Editing a nanobody against deoxyribose-phosphate aldolase

The target is deoxyribose-phosphate aldolase: MKYTLDDFARLIDHTNLHADATEADMKKLCDEAKKYHFKMVAINQVQSKFCSEQLKGTDIDTGAAIAFPLGQQTIESKVFDTRDAIKNGANEIDYVINITQLKAKDYDYIKQEMQEMVNACHENHVPCKVIFENCYLTKDEIKKLAEIAKEVKPDFIKTSTGFGSSGAKVEDVKLMKSIVGDEVKVKAAGGIRNSDDFLAMVRAGADRIGCSAGVKIYQALKCRMKDDHVDSIEIAR

The starting nanobody, numbered sequentially along its chain: QVQLVESGGALVQPGGSLRLSCAASGFTKSTDLIRWYRQAPGKEREWVAGMRGFNGETSYEDSVKGRFTISRDDARNTVYLQMNSLKPEDTAVYYCNVEERINYWGQGTQVTVSS

Backbone model:
């Protein structure tokens, strides 16, 4: 599959989840997303209204972070926050699983949570992304979560919040994609800081990339394509 | 693989109306965005209108708001652009676009607004 520079930009969820992010920081984030034509801005739930207003009339989404970073709210609390974010203009949702319940092997709880979150999103026609937080998980746990997601069919499964001890790994993206195939998309996030890491995740099967280094990655891809005298890069899938 | 074929481009007078069609084949279930672009001679291609394939939410470039309407007929796998109150500056080749992981493009249809 051949990716132009714009095709790569449209894989980027341009992220600022700092606890102290200001309205000026959100304005800058939205302005950069418009300038480089990124797919989405990824922001704290309370910033949904401001960012959606900044992006009104564009094809750029406002993505609210729900239950970040620990995932340790009740199902009812996560569903309430999701509906609140959507009411305030969020049109993509990223949420963190209940990691404690996964460690307790309560897979019925995990499946119920995922189903209720998908329902809350899909009742308003909003994509739902389910974050595993892979740095806390074994390969068997990642496999089990991906199998549950294949049954429930959220729009994405996602590696990491960016707040954990480590972020996306090529081997984990490959594992997740091998299980869900074309039925569920994969988002890689956390620690993706340069164009080599970005391309490695796309080659591994990532359908979306969450990062704060989007502008740097874009500029590096632009320079690489100019130096190589190409207008696209072939990615085997 | 998505393939797109536009039709309905014509010569029309200022103030006239025209409906463009985009027939899709090889339709994908994961279509994220459906869009219309246009390109006037000697200018860069510009976005005109969009629809989210998932929920049907629409958006428009400021110069066409209130005059143009994007719509979809899922039974026919066809996207439309209804263009009303046409102006000479609307003269362009109009392209249908579908965004999934990459952008798919049609070959375009010519719209000419002239007295």
């Amino acid at each position: 599959m051949k990716y132009t520079l714009d095709d790569f930009a449209r894989l980027i969820d341009h992220t600022n989840l700092h606890a102290d992010a200001t309205e000026a920081d959100m304005k800058k984030l939205c302005d950069e997303a418009k300038k480089y034509h990124f797919k989405m801005v990824a922001i704290n739930q309370v910033q949904s209204k401001f960012c959606s207003e900044q992006l009104k009339g564009t094809d750029i989404d406002t993505g609210a972070a729900i239950a970040f970073p620990l995932g340790q709210q009740t199902i009812e609390s996560k569903v309430f926050d999701t509906r609140d974010a959507i009411k305030n203009g969020a049109n993509e949702i990223d949420y963190v699983i209940n990691i404690t319940q996964l460690k307790a092997k309560d897979y019925d709880y995990i499946k119920q949570e995922m189903q209720e979150m998908v329902n809350a999103c899909h009742e308003n026609h909003v994509p739902c992304k389910v974050i595993f937080e892979n740095c806390y998980l074994t390969k068997d746990e990642i496999k089990k979560l991906a199998e549950i997601a294949k049954e429930v069919k959220p729009d994405f499964i996602k590696t990491s919040t960016g707040f954990g001890s480590s972020g996306a790994k090529v081997e984990d993206v490959k594992l997740m994609k091998s299980i869900v195939g074309d039925e569920v998309k994969v988002k890689a996030a956390g620690g993706i800081r340069n164009s080599d890491d970005f391309l490695a995740m796309v080659r591994a099967g990532a359908d979306r990339i969450g990062c704060s280094a989007g502008v740097k990655i874009y500029q590096a891809l632009k320079c690489r394509m100019k130096d190589d005298h190409v207008d696209s890069i072939e990615i085997a899938r | 693989q998505v393939q797109l074929v536009e039709s309905g481009g014509a010569l029309v007078q200022p103030g006239g109306s025209l409906r463009l069609s985009c027939a899709a084949s090889g339709f994908t279930k994961s279509t994220d965005l459906i869009r219309w672009y246009r390109q006037a001679p000697g200018k860069e291609r510009e976005w005109v209108a969009g629809m989210r394939g998932f929920n049907g939410e629409t958006s428009y470039e400021d110069s066409v708001k209130g005059r143009f309407t994007i719509s979809r007929d899922d039974a026919r796998n066809t996207v439309y652009l209804q263009m009303n109150s046409l102006k000479p500056e609307d003269t362009a080749v109009y392209y249908c676009n579908v965004e999934e992981r990459i952008n798919y493009w049609g070959q375009g249809t010519q719209v000419t607004v002239s007295s």

All structures and binding effects here are computed rather than measured, and may be mistaken.

In the binder's CDR2, Asn55 rests against target His125 and hydrogen-bonds to its backbone. Where does the Asn55Ser variant land relative to the starting design, our first baseline?

Prediction: Above it, and it becomes the baseline. Serine only grazes His125. Binder Leu33 gains contact with target Asp59, while binder Arg101 loses a salt bridge to target Asp182. The contacts do not clearly explain the gain, though a smaller side chain may let the loop settle better.

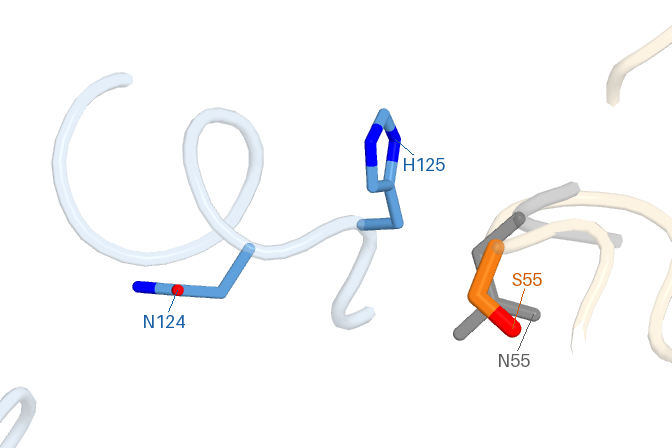
Asn55Ser beside target Asn124 and His125, with the old side chain gray, the new one orange and the target's residues blue. Only one of the repeated predictions is pictured each time, with dashes for its possible hydrogen bonds; the discussion ignores those that don't recur across predictions.

Leu33, in the binder's CDR1, lies against target Asp59. Does Leu33Asn cost us anything in binding?

Prediction: Yes, some binding is lost, so leucine stays. Asparagine hydrogen-bonds to the Asp59 backbone, and binder Arg101 regains target Asp182 but leaves target Met1. The new bond may not repay the cost of stripping water from a polar amide.

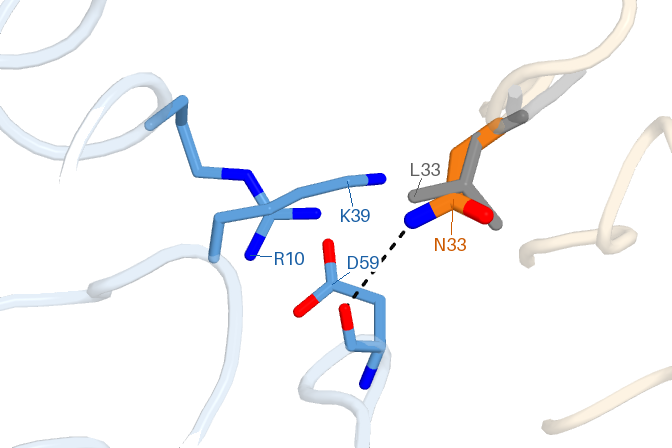
Leu33Asn with target Arg10, Lys39 and Asp59.

Glu100, in the binder's CDR3, makes only glancing contact with target Lys185. What's the verdict on Glu100Ser?

Prediction: Unfavourable, with weaker binding. Ser100 forms a backbone hydrogen bond with Lys185, but the nanobody shifts. Its Asp32 loses a salt bridge to that lysine, and its Phe54 leaves target His122 and Val126. Negative charge near Lys185 may help hold the binder in place.

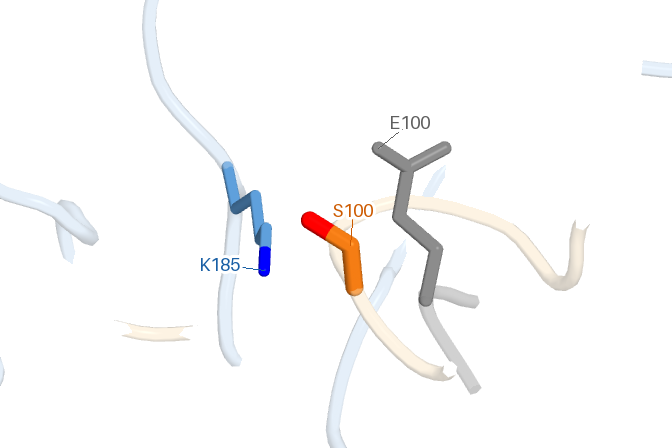
Glu100Ser beside target Lys185.

The binder's CDR3 residue Asn103 hydrogen-bonds to target Asp7 through both backbone and side chain. Is binding better after Asn103Tyr, or not?

Prediction: No, it is far worse, and the variant cannot be placed reliably on the target. A bulky ring probably cannot reproduce the small amide's close pairing with Asp7.

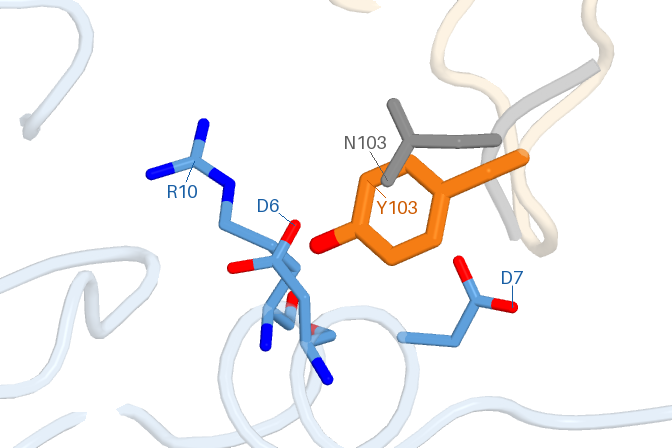
Asn103Tyr laid onto the earlier design's pose, near target Asp6, Asp7 and Arg10.

Back in CDR2, binder Ser55 just brushes target His125. Where does the Ser55Asp variant land relative to the baseline?

Prediction: Far below it, with no dependable binding arrangement. There are no contacts to interpret, but a carboxylate here might lose its surrounding water without finding a good partner.

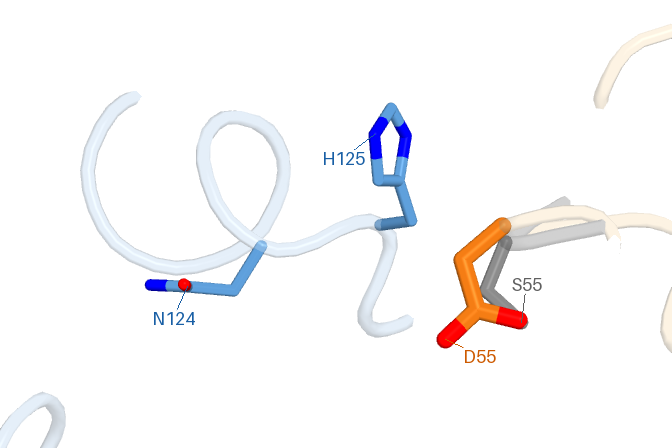
Ser55Asp laid onto the earlier design's pose, beside target Asn124 and His125.

Tyr104, in the binder's CDR3, scarcely reaches target Met1. Does Tyr104Met cost us any binding?

Prediction: Yes, a great deal, and the binder's placement becomes uncertain. So slight a contact does not explain the loss. The ring may instead support the shape of CDR3.

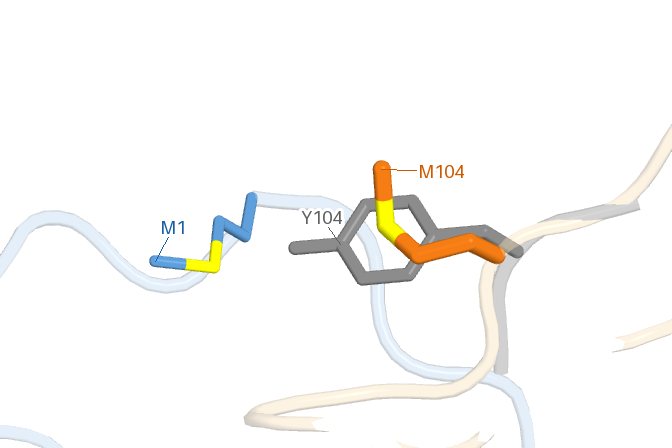
Tyr104Met near target Met1.

Binder Ser55 still sits at the edge of target His125. What's the verdict on Ser55Leu?

Prediction: Unfavourable, as binding weakens. Leucine presses against His125 and binder Arg52 gains contact with target Asp59, but binder Phe54 loses target His122. Serine outranks asparagine, aspartate and leucine, which suggests that smallness matters more here than added contact.

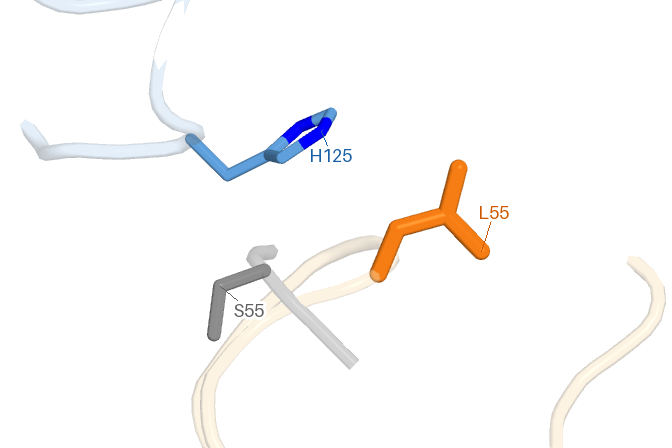
Ser55Leu beside target His125.

Arg52, in the binder's CDR2, forms a salt bridge with target Asp61 and a hydrogen bond to the backbone of target Thr58. Is binding better after Arg52Thr, or not?

Prediction: No, it is much worse, and no convincing complex emerges. Threonine is short and uncharged, so it probably replaces neither interaction.

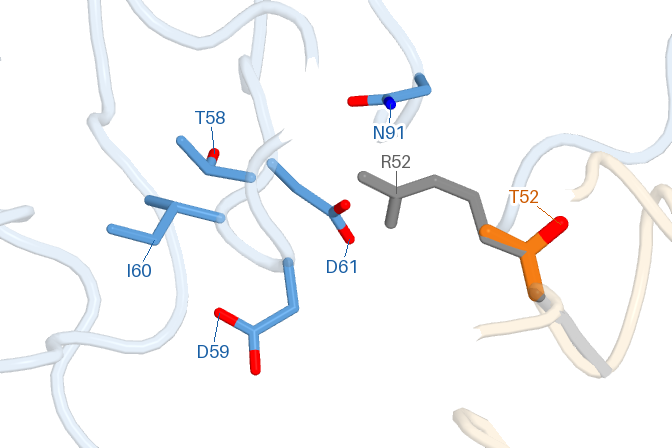
Arg52Thr laid onto the earlier design's pose, near target Thr58, Asp59 and Asp61.

In CDR3, binder Glu100 remains only loosely in touch with target Lys185. Where does the Glu100Asp variant land relative to the baseline?

Prediction: Above it, and the edit joins Asn55Ser in the baseline. Aspartate forms a salt bridge with Lys185, and binder Phe54 gains contact with target Pro127. Unlike serine, it keeps the negative charge, and its shorter chain seems to position that charge better than glutamate does.

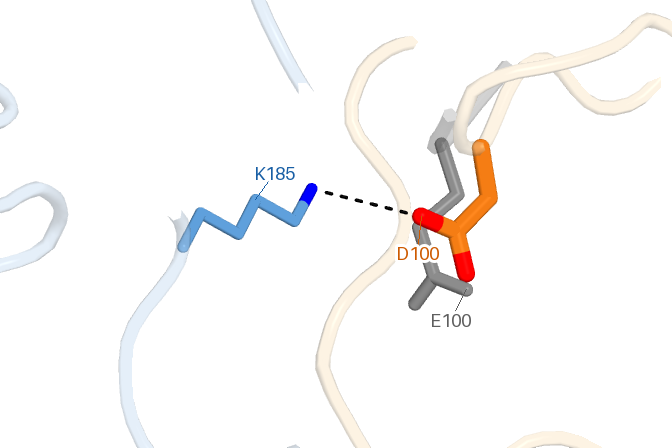
Glu100Asp beside target Lys185.

Ile102, in the binder's CDR3, nestles against target Met1, Tyr3 and Asp7. Does Ile102Tyr cost us anything in binding?

Prediction: Yes, binding weakens. Tyrosine keeps Met1 and Tyr3, and both touches target Lys2 and hydrogen-bonds to its backbone. Binder Ser30 and Arg101 also reach target Lys185, and binder Tyr104 meets Met1. However, position 102 leaves Asp7, and binder Asn103 loses its backbone bond to it. The hold on Asp7 may be worth more than all these additions.

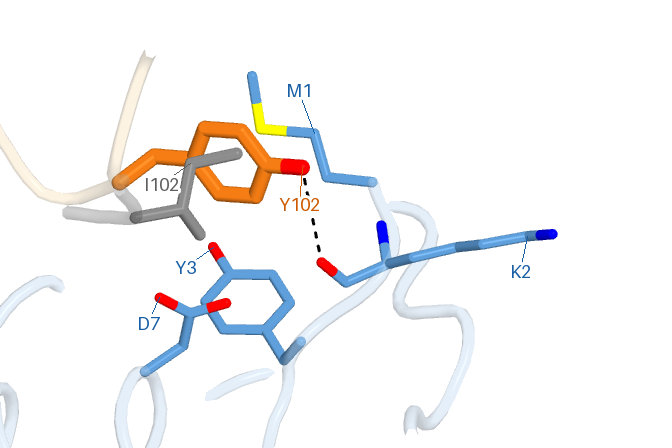
Ile102Tyr with target Met1, Lys2, Tyr3 and Asp7.

Phe54, in the binder's CDR2, lies across target His122, His125, Val126, Pro127 and Asp155. What's the verdict on Phe54Met?

Prediction: Favourable: binding improves, and the edit enters the baseline. Methionine keeps only His125, Val126 and Pro127, so broader contact is not the explanation. A flexible nonpolar chain may fit this patch more comfortably than a rigid ring.

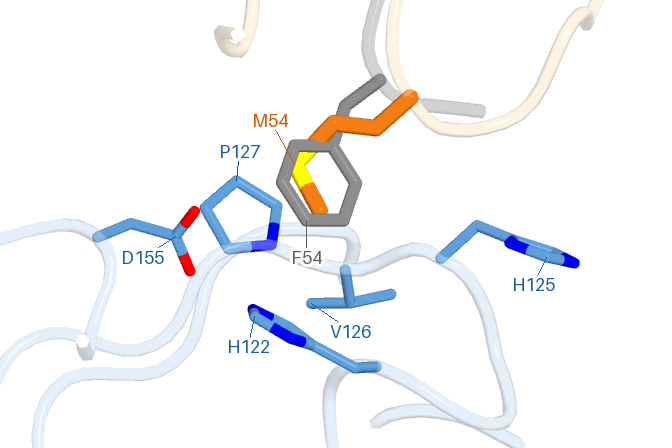
Phe54Met with target His122, His125, Val126, Pro127 and Asp155.

Lys29, in the binder's CDR1, has no lasting contact with the target. Is binding better after Lys29Ser, or not?

Prediction: Not better, but about the same, so lysine stays. Serine skims target Asp182 and Lys185, while binder Asp32 meets target Lys39 and binder Met54 meets target Asp155. The position seems too peripheral for this swap to matter.

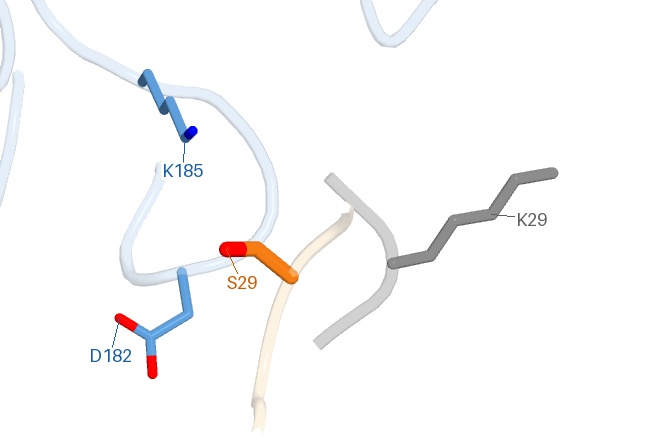
Lys29Ser near target Asp182 and Lys185, with the old binder laid onto the new pose.

Arg101, in the binder's CDR3, leans on target Asp207 and forms a salt bridge with it, but lies near the target's positive Lys177 and Arg237. Where does the Arg101Leu variant land relative to the baseline?

Prediction: On par, and arginine is kept. Leucine sits against target Met1 and Asp207. Added packing and relief from repulsion may roughly offset the lost salt bridge.

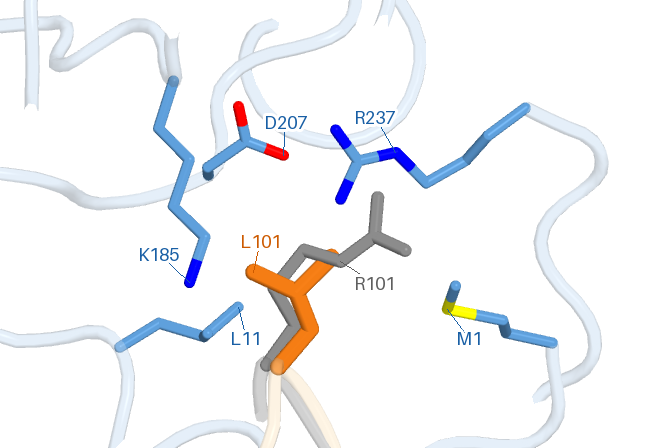
Arg101Leu with target Met1, Leu11, Lys185, Asp207 and Arg237.

Binder Arg52 still ties CDR2 to the target's Asp61 and Thr58 backbone. Does Arg52Val cost us any binding?

Prediction: Yes, the loss is large, and the variant finds no trustworthy position on the target. Like threonine, valine presumably lacks the reach and charge this site needs.

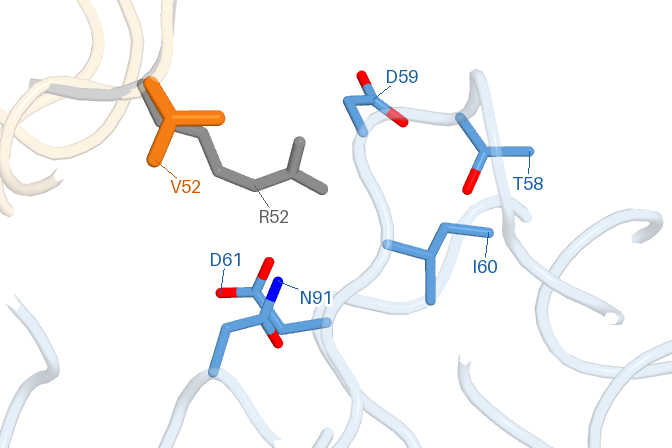
Arg52Val laid onto the earlier design's pose, near target Thr58, Asp59 and Asp61.

What's the verdict on Arg52Lys, which puts a different positive side chain at the binder position that holds target Thr58 and Asp61?

Prediction: Strongly unfavourable, with much weaker binding. Lysine keeps the Asp61 salt bridge but loses the bond to the Thr58 backbone. Charge alone appears insufficient, probably because arginine's broad guanidinium group can engage both partners at once.

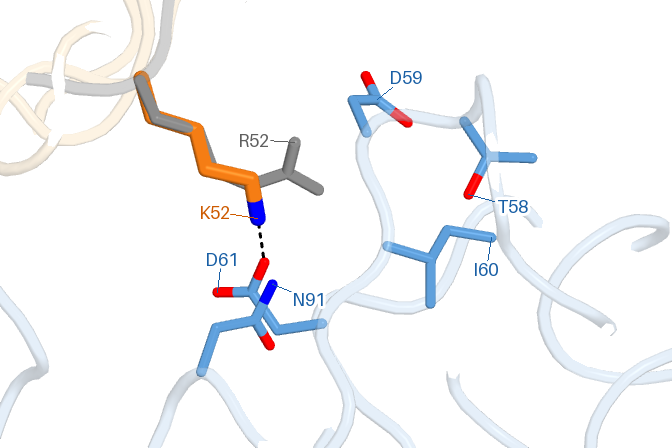
Arg52Lys near target Thr58, Asp59 and Asp61.

In CDR1, binder Leu33 still rests on target Asp59. With Glu100Asp and Phe54Met now in the baseline, is binding better after Leu33Asn, or not?

Prediction: Not better, but roughly unchanged, and leucine is kept. Asparagine lightly touches target Arg10, Lys39 and Asp59. Binder Asp32 gains contact with Lys39, while binder Glu99 loses its salt bridge there and nears the like-charged Asp59. The same edit hurts on the earlier baseline, so its effect seems to depend on the surrounding interface.

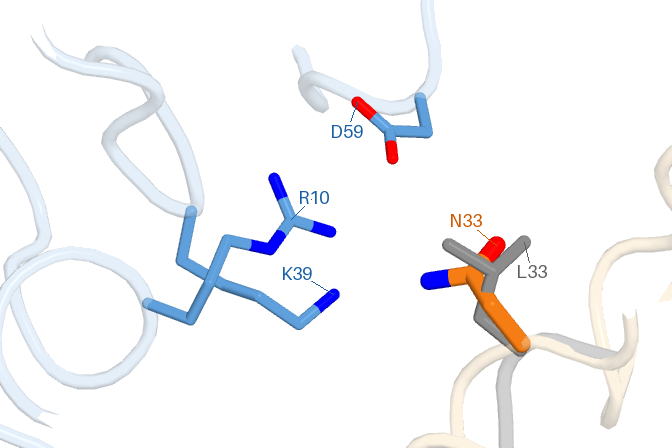
Leu33Asn on the later baseline, with target Arg10, Lys39 and Asp59.

Which design comes out best overall? It carries Phe54Met + Asn55Ser + Glu100Asp, has a confidently modelled interface and is predicted to bind far better than the start.

Its sequence is: QVQLVESGGALVQPGGSLRLSCAASGFTKSTDLIRWYRQAPGKEREWVAGMRGMSGETSYEDSVKGRFTISRDDARNTVYLQMNSLKPEDTAVYYCNVEDRINYWGQGTQVTVSS

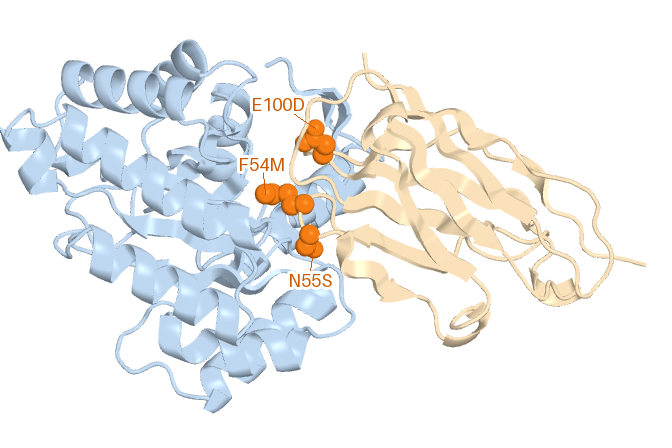
The final complex, with the target pale blue, the binder pale orange and the side chains changed by Phe54Met + Asn55Ser + Glu100Asp as orange spheres.

What does this target want from a binder?

In CDR2, the predictions favor arginine at 52 to hold target Asp61 and the Thr58 backbone, flexible nonpolar methionine at 54 against target His125, Val126 and Pro127, and small neutral serine at 55. In CDR3, they favor a short acid at 100 for target Lys185, isoleucine at 102 against target Met1, Tyr3 and Asp7, asparagine at 103 bonded to that Asp7, and tyrosine at 104. Binder Arg35 adds a salt bridge to target Asp59, as does binder Glu99 to target Arg10 and Lys39, though neither is tested by an edit.

Binder positions 29 and 101 tolerate the swaps tried, while leucine is the safer choice at 33. The predictions argue against replacing the binder's Arg52, even with lysine, enlarging its residue 55, removing the charge at 100 or the ring at 104, and putting tyrosine at 102 or 103. Extra contacts seem to be a poor trade when they disturb the established ones.